# Reading an antibody interface on an *Amnibacterium* metalloprotease

The target is a metalloprotease from *Amnibacterium*; the sequence shown may be only one domain of it. The binder is an antibody Fv, a heavy and a light variable domain. Residues are numbered sequentially along each chain, not by an antibody numbering scheme.

Target sequence: MSVLRVVVTRSGGFAGLTATTEVDDPDEAERITEAVHRAAGSPAGNRRDDFVYEFTIVTTTETEHVELTGAQVPAEVRARLR

Starting binder, heavy then light: VH: EVQLQQSGTVLARPGTSVKMSCKASGYTFTNYKIHWVKQRPGQGLEWIGSIFPLTGYKNYKQKFKGKAKLTAVTSASTAYMEVNSLTNEDSAVYYCTRKEYYPGLDYWGQGTLVTVSA VL: DIQMTQTTSSLSASLGDRVTIGCRASQDVEFFLNWYQQKPDGAVRLLIYYADNRQSGVPSRFSGSGSGTHFSLTISNLEQEDIGTYFCHQSASAQQTFGSGTKLEIK

Co-folded model of the target and the binder:
Amino acid sequence: MSVLRVVVTRSGGFAGLTATTEVDDPDEAERITEAVHRAAGSPAGNRRDDFVYEFTIVTTTETEHVELTGAQVPAEVRARLR
Amino acid sequence: EVQLQQSGTVLARPGTSVKMSCKASGYTFTNYKIHWVKQRPGQGLEWIGSIFPLTGYKNYKQKFKGKAKLTAVTSASTAYMEVNSLTNEDSAVYYCTRKEYYPGLDYWGQGTLVTVSA
Amino acid sequence: DIQMTQTTSSLSASLGDRVTIGCRASQDVEFFLNWYQQKPDGAVRLLIYYADNRQSGVPSRFSGSGSGTHFSLTISNLEQEDIGTYFCHQSASAQQTFGSGTKLEIK
């Protein structure tokens, strides 16, 4: 299967704010999904912030939901939510 | 069984174009990207670009923009690559390969040999 | 443009040997590094994806390691069928690139 798009929602943090971004480029969305799945297989590290990141991964056959902490999130995803 | 069957050897003259095919079977063609890779005689692999048949999205290596054209016919489960303005530098084996989002380029065609000679 | 360097262009080894093939990236590619084998007849197959994951059907004597800019492929207990050329490949950038290849021969 192939990734069509990824939606990332960051919530929580000091002010309790929510931010959302959508990655519609199929190559970039695929790369982000690959990083998310690798990170989800690892123990959560130090929390650099109080945010929770929810990834909604839309593929050609299904939609996945993966939750990560800030320490697990790929740097390029964090940059998109500034 | 996943298979990518590529079209046969082409002998071409300089300045012409060649269009080669990559017919997919054993999986849902539109759900996977197809990548194309060039290999000149005695040399390594060079990535050309990719096409996502479901959306028509294409990505080309910069040097191949305008040189190579990727298309797909979903009803025939077939991807195509056309290489224009042929020179001796285009003499190569050209591979098509399927991209799975976890394992990478997991299935490869057998290659199409293109020979450009005066 | 991310350059992929395989310093060793050819390697001779004996059956049963343990061989290691190196690959370096000019920029950080994280774990987006894959290894392919090309047999002498030209057939290409995926061996390792994301630096250290072995593809289904690939013998356990193949392993990958590394992250960032330095990577290696190790073949333990070398067999005759392992003759071929090995390529690293980065998929971290939209402009994908392969290493120049390392040809493995049995002496």
């Amino acid at each position: 299967m192939s990734v069509l798009r990824v939606v990332v929602t960051r919530s929580g943090g000091f002010a309790g704010l929510t931010a959302t971004t959508e990655v519609d480029d199929p190559d970039e969305a695929e790369r982000i999904t690959e990083a998310v799945h690798r990170a989800a297989g690892s123990p959560a590290g130090n929390r650099r912030d109080d945010f929770v990141y929810e990834f909604t991964i839309v593929t050609t056959t299904e939609t996945e939901h993966v939750e990560l902490t800030g320490a697990q999130v790929p740097a390029e995803v964090r940059a998109r939510l500034r | 069984e996943v298979q990518l069957q590529q079209s046969g050897t082409v002998l071409a003259r300089p300045g012409t174009s060649v269009k080669m095919s990559c017919k997919a079977s054993g999986y849902t063609f539109t759900n996977y990207k197809i990548h194309w890779v060039k290999q000149r005689p005695g040399q390594g692999l060079e990535w050309i670009g990719s096409i996502f048949p479901l959306t028509g999205y294409k990505n080309y290596k910069q040097k191949f923009k305008g040189k190579a054209k990727l298309t797909a016919v979903t009803s025939a489960s077939t991807a195509y690559m056309e290489v224009n303005s042929l020179t001796n530098e285009d003499s190569a084996v050209y591979y098509c390969t399927r991209k799975e989002y976890y394992p990478g380029l997991d299935y490869w065609g057998q290659g199409t040999l293109v020979t450009v000679s005066a | 443009d991310i350059q992929m360097t395989q310093t060793t262009s050819s390697l001779s080894a004996s059956l049963g040997d343990r061989v290691t093939i190196g690959c370096r990236a000019s920029q950080d590619v994280e774990f987006f590094l894959n290894w392919y084998q090309q047999k002498p007849d030209g057939a290409v197959r995926l061996l390792i994806y994301y630096a250290d994951n072995r593809q289904s059907g690939v013998p356990s004597r193949f392993s990958g390691s590394g992250s960032g800019t330095h990577f290696s492929l190790t073949i333990s207990n070398l067999e005759q069928e392992d003759i071929g050329t090995y390529f690293c490949h980065q998929s971290a950038s939209a402009q994908q690139t392969f290493g120049s290849g390392t040809k493995l021969e049995i002496k």

The site combines the target's N-terminal segment (Met1 to Leu4), a helical stretch running from about Pro26 to Arg38, and a nearby strand and loop around Thr59 to Glu64. It mixes greasy surface (Met1, Val3, Leu4, Pro26, Ala35) with many acids (Asp25, Asp27, Glu30, Glu34), while Arg31 and Arg38 supply positive charge towards the light chain.

In the starting design, the heavy chain covers the N-terminal segment and the acidic start of the helical stretch. Heavy Lys33 and Lys99 form salt bridges with the acids there, and heavy Phe52 sits against Ser2, Leu4, Pro26 and Thr60. The light chain covers the far end, with Phe31, Phe32, Tyr50 and Asp52 around Arg31, Glu34, Ala35 and Arg38.

Neither the structures nor the binding outcomes described here have been tested experimentally; all are model-based predictions. Each variant is compared with the current lead, which at first is the starting design.

## 1. Light E30Q/S91E/A92Y

Three light-chain edits arrive together. Glu30, in CDR-L1, has no steady contact with the target. In CDR-L3, Ser91 only grazes the target's Arg31, while Ala92 hydrogen-bonds to Arg31 through its backbone.

As for E30Q/S91E/A92Y, the binder is predicted to end up binding worse, so the starting design remains the current lead. None of the three new side chains settles into a reliable position in the model, and the Ala92 backbone contact is no longer seen. A bulky tyrosine may disturb the close approach to Arg31, but the three edits can't be separated here.

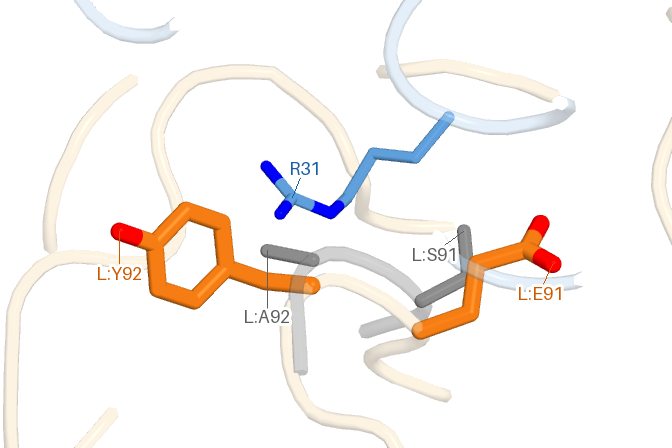
Light A92Y and S91E, with the old side chains in gray, the new ones in orange and the target's Arg31 in blue. Each close-up shows one of several predicted models, with close polar atoms joined by dashes; only those that persist from model to model count as bonds in the text.

## 2. Heavy Y102M

Heavy Tyr102, in CDR-H3, packs against the target's His37 and hydrogen-bonds to it. The edit replaces this aromatic ring with methionine's flexible, greasy chain.

Under the Y102M variant, interaction with the target is predicted to be essentially unaffected, and the current lead stays as it is. Met102 loses the hydrogen bond but still packs on His37. The likely reading is that nonpolar contact matters more here than that one polar interaction.

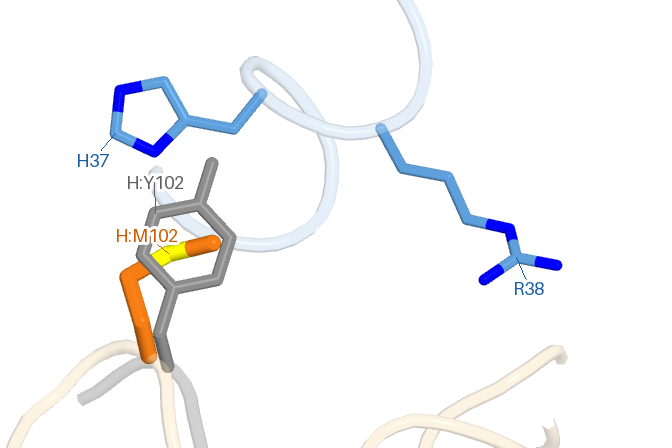
Heavy Y102M beside the target's His37 and Arg38.

## 3. Light A92E

This edit returns to light residue 92 alone. The alanine's contribution is again its backbone hydrogen bond to the target's Arg31.

A92E on the binder: predicted binding is down against the current lead, which is kept. Although glutamate's charge is opposite to arginine's, the model finds no dependable position for Glu92 and no salt bridge, and the backbone contact disappears. Opposite charge seems not to be enough when the contact it replaces depends on the backbone.

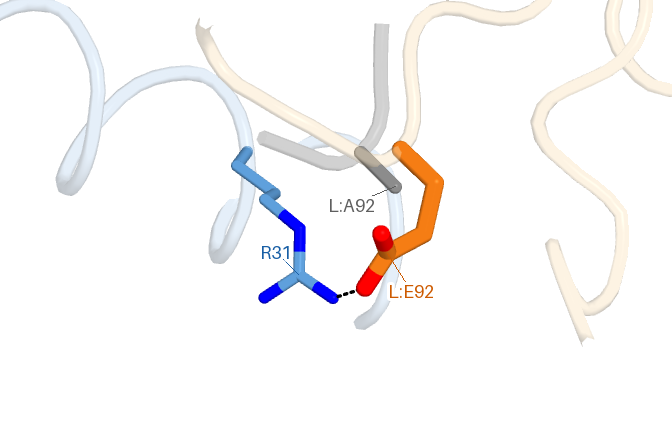
Light A92E near the target's Arg31.

## 4. Heavy Y101L

Heavy Tyr101, in CDR-H3, lies over the target's Met1, Ser2, Val3 and Glu30. Leucine is smaller, fully nonpolar and has no ring.

The Y101L edit appears to boost binding in the prediction, and the variant becomes the current lead. Leu101 packs on Met1, Val3 and Thr33, and its backbone now pairs with that of Met1. Elsewhere, the backbone of heavy Asn31 gains a hydrogen bond to Thr60, and heavy Tyr57 gains contacts with Asp27. A compact greasy side chain probably suits the Met1 and Val3 surface better than a large ring with a polar end.

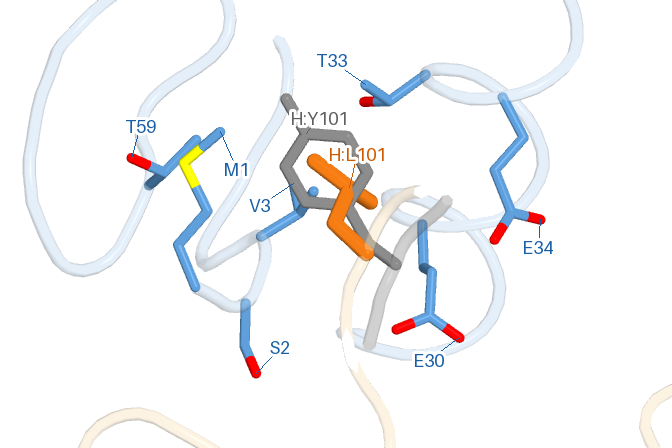
Heavy Y101L with the target's Met1, Ser2, Val3, Glu30, Thr33, Glu34 and Thr59.

## 5. Heavy Y57D

Heavy Tyr57, in CDR-H2, now hydrogen-bonds to the target's Asp25 and Asp27 while its ring packs on Pro26 and Asp27. The edit puts a short, negatively charged aspartate in its place.

The Y57D variant is predicted to be a far weaker binder than the current lead, so it is dropped. Asp57 keeps only some packing on Pro26, and light Phe32 also loses its packing on Arg31. The likely cause is twofold: the aromatic surface is gone, and a negative charge now sits beside two target acids.

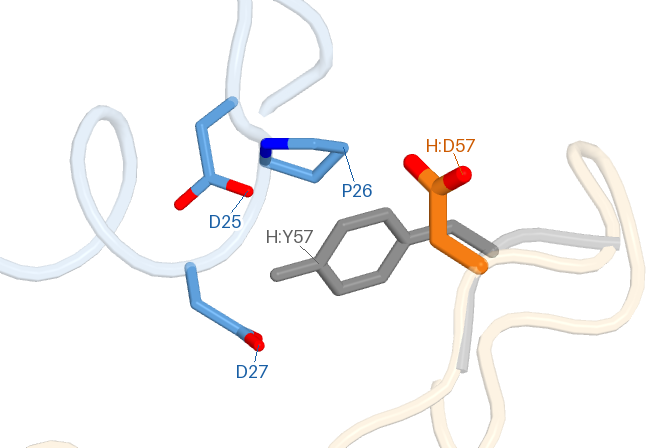
Heavy Y57D with the target's Asp25, Pro26 and Asp27.

## 6. Heavy T55I

Heavy Thr55, also in CDR-H2, just brushes the target's Leu4. Isoleucine has a similar branched shape but is larger and wholly nonpolar.

As for T55I, the binder is predicted to end up binding better, and the variant is carried forward as the current lead. Ile55 packs properly on Leu4. One greasy side chain covering another is the simplest explanation.

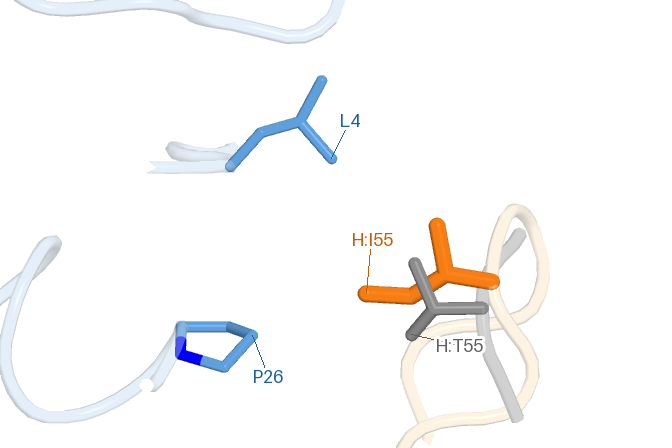
Heavy T55I with the target's Leu4 and Pro26.

## 7. Heavy N31L

Heavy Asn31, in CDR-H1, works largely through its backbone, which hydrogen-bonds to the target's Ser2 and Thr60. The residue also packs on Thr60. Leucine removes the polar amide side chain.

Under the N31L variant, interaction with the target is predicted to be disfavoured, and the current lead retains Asn31. Yet Leu31 keeps every listed contact, with both the backbone hydrogen bonds and the Thr60 packing intact. The contacts therefore don't explain the loss.

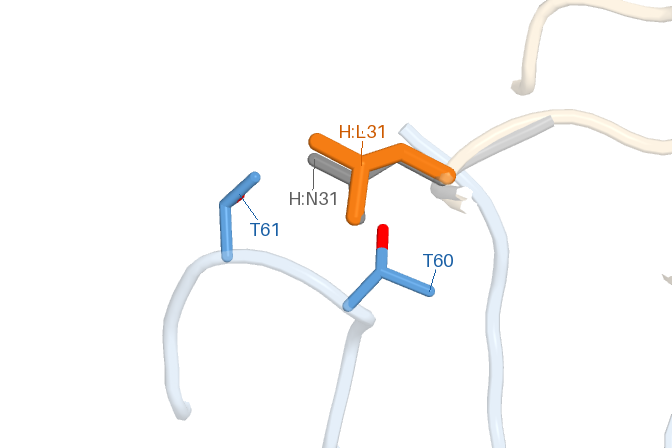
Heavy N31L near the target's Thr60 and Thr61.

## 8. Heavy F52Y

Heavy Phe52, in CDR-H2, packs on the target's Ser2, Leu4, Pro26 and Thr60. Tyrosine keeps the ring and adds a hydroxyl.

F52Y on the binder: predicted binding is down against the current lead, which is unchanged. Tyr52 holds all four packing contacts and even adds a hydrogen bond to the backbone of Ser2. The contact list alone would suggest an improvement; the hidden cost may be that of placing a polar group in a largely nonpolar setting.

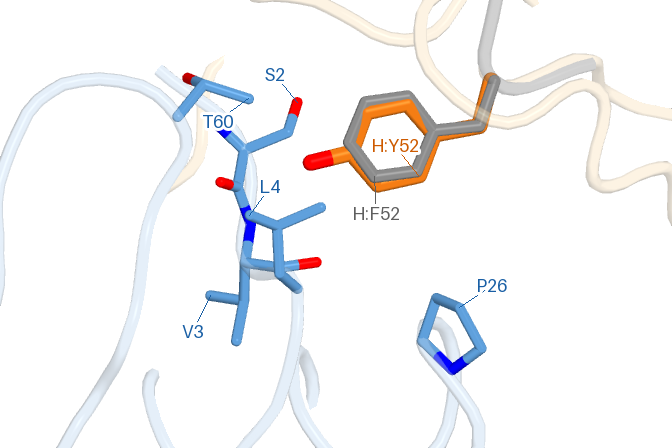
Heavy F52Y with the target's Ser2, Val3, Leu4, Pro26 and Thr60.

## 9. Light F32Y

Light Phe32, in CDR-L1, packs on the target's Arg31 and Glu34. The edit is again a phenylalanine gaining a hydroxyl, now at the light-chain end of the site.

The F32Y edit appears to be neutral in the prediction, and the current lead keeps Phe32. Tyr32 gains a hydrogen bond to the backbone of Arg31 and still packs on that residue, but its packing on Glu34 is lost. The gain and the loss may roughly cancel in this more polar neighbourhood.

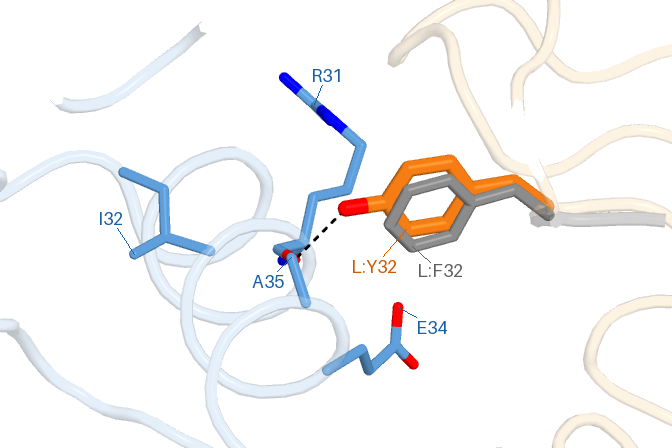
Light F32Y with the target's Arg31, Ile32, Glu34 and Ala35.

## 10. Heavy Y32H/Y57T and light N53G

Two heavy-chain edits and one light-chain edit are combined. Heavy Tyr32 packs on the target's Met1 and hydrogen-bonds to its backbone. Heavy Tyr57 contacts Asp25, Pro26 and Asp27, and light Asn53 lightly touches Arg38.

The Y32H/Y57T/N53G variant is predicted to be a weaker binder than the current lead and isn't kept. His32 and Thr57 are left with only marginal contacts, and Gly53 has none that is steady. Losing two tyrosine anchors is a plausible reason, though the share of each edit is unknown.

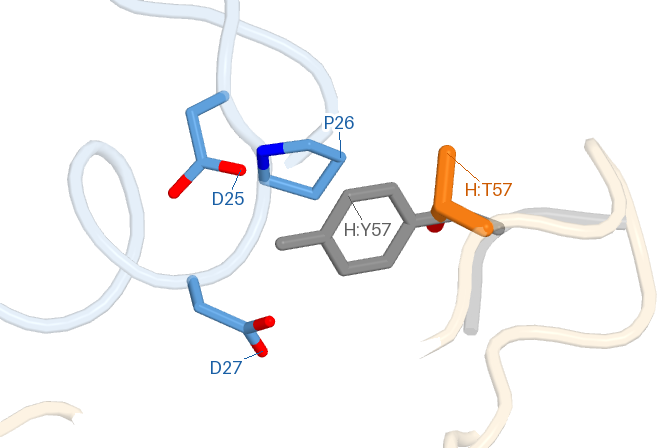
Heavy Y57T with the target's Asp25, Pro26 and Asp27.

## 11. Heavy E100K

Heavy Glu100, in CDR-H3, hydrogen-bonds through its side chain to the backbone of the target's Met1. Lysine reverses the charge.

As for E100K, the binder is predicted to end up binding worse, and Glu100 stays in the current lead. Lys100 comes only loosely near Met1 and Glu34, without a salt bridge. The contacts that heavy Asn31 made with Thr60 and heavy Tyr57 with Asp27 also vanish. Loss of the Met1 hydrogen bond is the likeliest local cause.

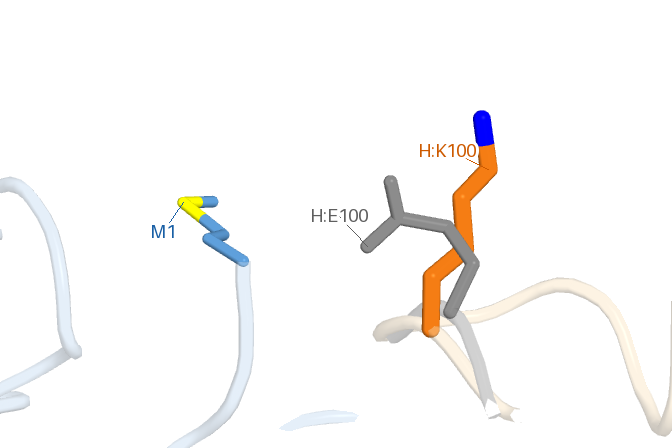
Heavy E100K beside the target's Met1.

## 12. Heavy N31L/P103V and light A92G

Heavy N31L returns, now with heavy P103V in CDR-H3 and light A92G in CDR-L3. Asn31 makes the Ser2 and Thr60 contacts already described, Pro103 has no steady contact with the target, and light Ala92 makes its backbone hydrogen bond to Arg31.

Under the N31L/P103V/A92G variant, interaction with the target is predicted to be favoured, and it becomes the current lead. Leu31 again preserves the old contacts, Val103 merely grazes Glu34, and Gly92 keeps only a light touch on Arg31. The clearer change is at neighbouring heavy Tyr102, which now packs on Thr33 and Glu34 and makes a backbone hydrogen bond to Glu34. Replacing proline may let the loop settle differently, but no single edit can be credited.

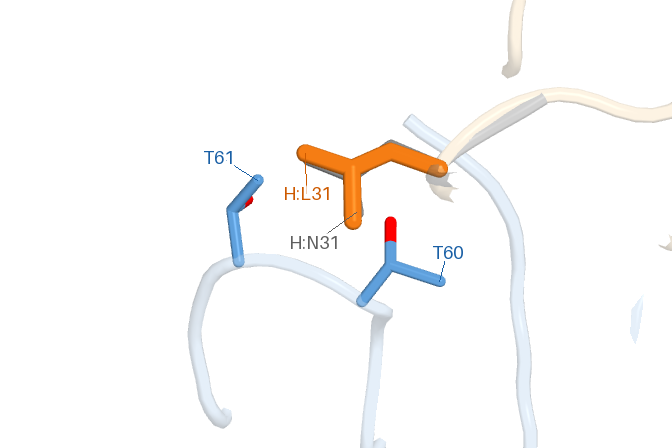
Heavy N31L, one of the three edits, near the target's Thr60 and Thr61.

## 13. Heavy L101R

Heavy Leu101 packs on the target's Met1, Val3, Thr33 and Glu34, with its backbone paired to Met1. Arginine is long and positively charged, and there are acids within reach.

L101R on the binder: predicted binding is down against the current lead, which keeps Leu101. Arg101 does form salt bridges with Glu62 and Glu64 and retains the Met1 backbone pairing. However, it gives up packing on Thr33 and Glu34, while heavy Tyr102 loses Met1 and light Phe32 loses Ala35. The new charge pairs apparently don't repay the lost packing.

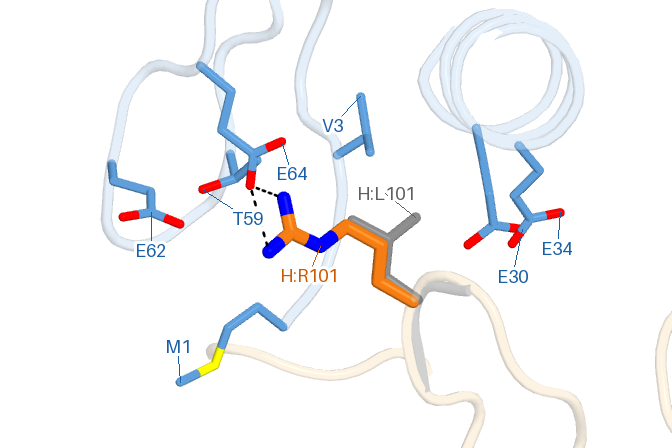
Heavy L101R with the target's Met1, Val3, Glu30, Glu34, Thr59, Glu62 and Glu64.

## 14. Light F31Q

Light Phe31, in CDR-L1, packs on the target's Ala35 and Arg38. Glutamine is polar and has no ring.

The F31Q edit appears to compromise binding severely in the prediction, and the current lead is retained. Gln31 barely reaches Arg38. Contacts also fail further away: heavy Ile55 with Leu4, heavy Lys99 with Glu30, and the light Tyr50 hydrogen bond to Glu34. Losing a broad nonpolar surface is the likely trigger.

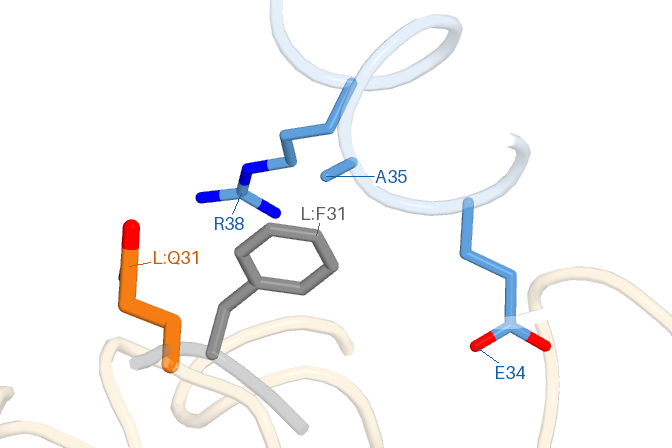
Light F31Q with the target's Glu34, Ala35 and Arg38.

## 15. Light G92A

Light Gly92 lies close to the target's Arg31 with little firm contact. This edit restores the original alanine.

The G92A variant is predicted to be no different from the current lead in binding, so Gly92 stays. Ala92 regains its backbone hydrogen bond to Arg31, but to no visible benefit. Both residues are small, which may be what this spot mainly requires.

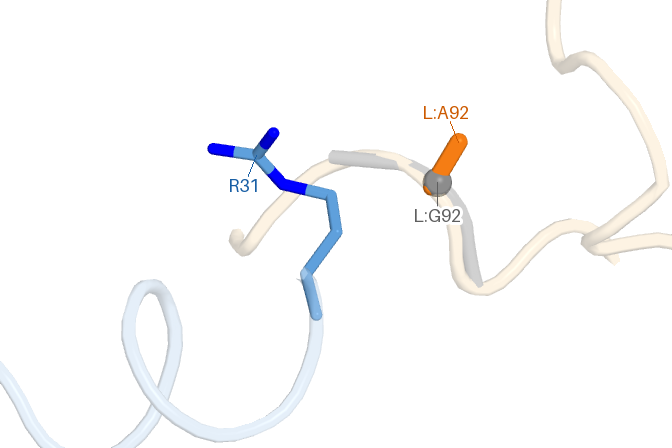
Light G92A near the target's Arg31.

## The final design and what this target wants

The overall best design carries heavy N31L, T55I, Y101L and P103V, with light A92G. It is predicted to bind far better than the starting design.

Final binder, heavy then light: VH: EVQLQQSGTVLARPGTSVKMSCKASGYTFTLYKIHWVKQRPGQGLEWIGSIFPLIGYKNYKQKFKGKAKLTAVTSASTAYMEVNSLTNEDSAVYYCTRKELYVGLDYWGQGTLVTVSA VL: DIQMTQTTSSLSASLGDRVTIGCRASQDVEFFLNWYQQKPDGAVRLLIYYADNRQSGVPSRFSGSGSGTHFSLTISNLEQEDIGTYFCHQSGSAQQTFGSGTKLEIK

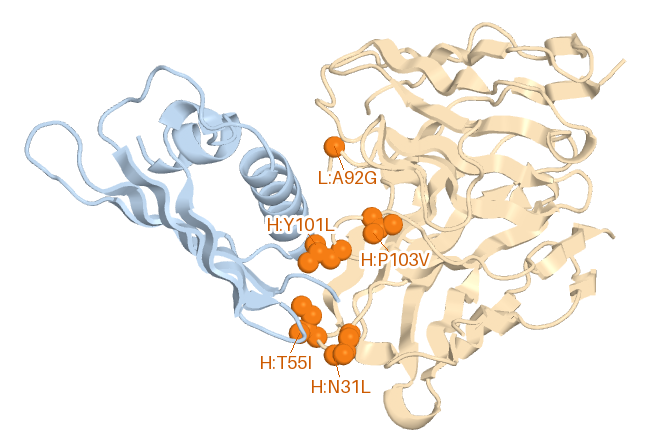
The whole final complex, with the target in pale blue, the binder in pale orange and the side chains that differ from the start as orange spheres.

The predictions favor nonpolar side chains against the target's N-terminal segment. Heavy 101 does best as leucine, ahead of both tyrosine and arginine; heavy 55 gains from isoleucine over Leu4; and heavy 52 prefers phenylalanine to tyrosine. Heavy 100 should stay glutamate rather than lysine, for its link to Met1.

Around Asp25 and Asp27, heavy 57 calls for tyrosine, which combines a ring with hydrogen bonding. Aspartate is strongly disfavoured there, and threonine appeared only in a losing combination. Heavy Lys33 and Lys99 complement the nearby acids, though neither was varied.

On the light chain, residue 31 needs its phenylalanine, while residue 32 accepts phenylalanine or tyrosine. Residue 92 should remain small: alanine and glycine perform alike, and glutamate is worse. Heavy 102 tolerated methionine in the starting design, but was not retested after its contacts grew.

Some doubt remains. Heavy N31L is unfavourable alone yet present in a winning trio, and since light 92 seems indifferent between glycine and alanine, P103V or a joint effect is the likelier source of that gain. What to avoid is clearer: acids beside the target's acids, polar replacements for buried rings, and new salt bridges bought at the price of good packing.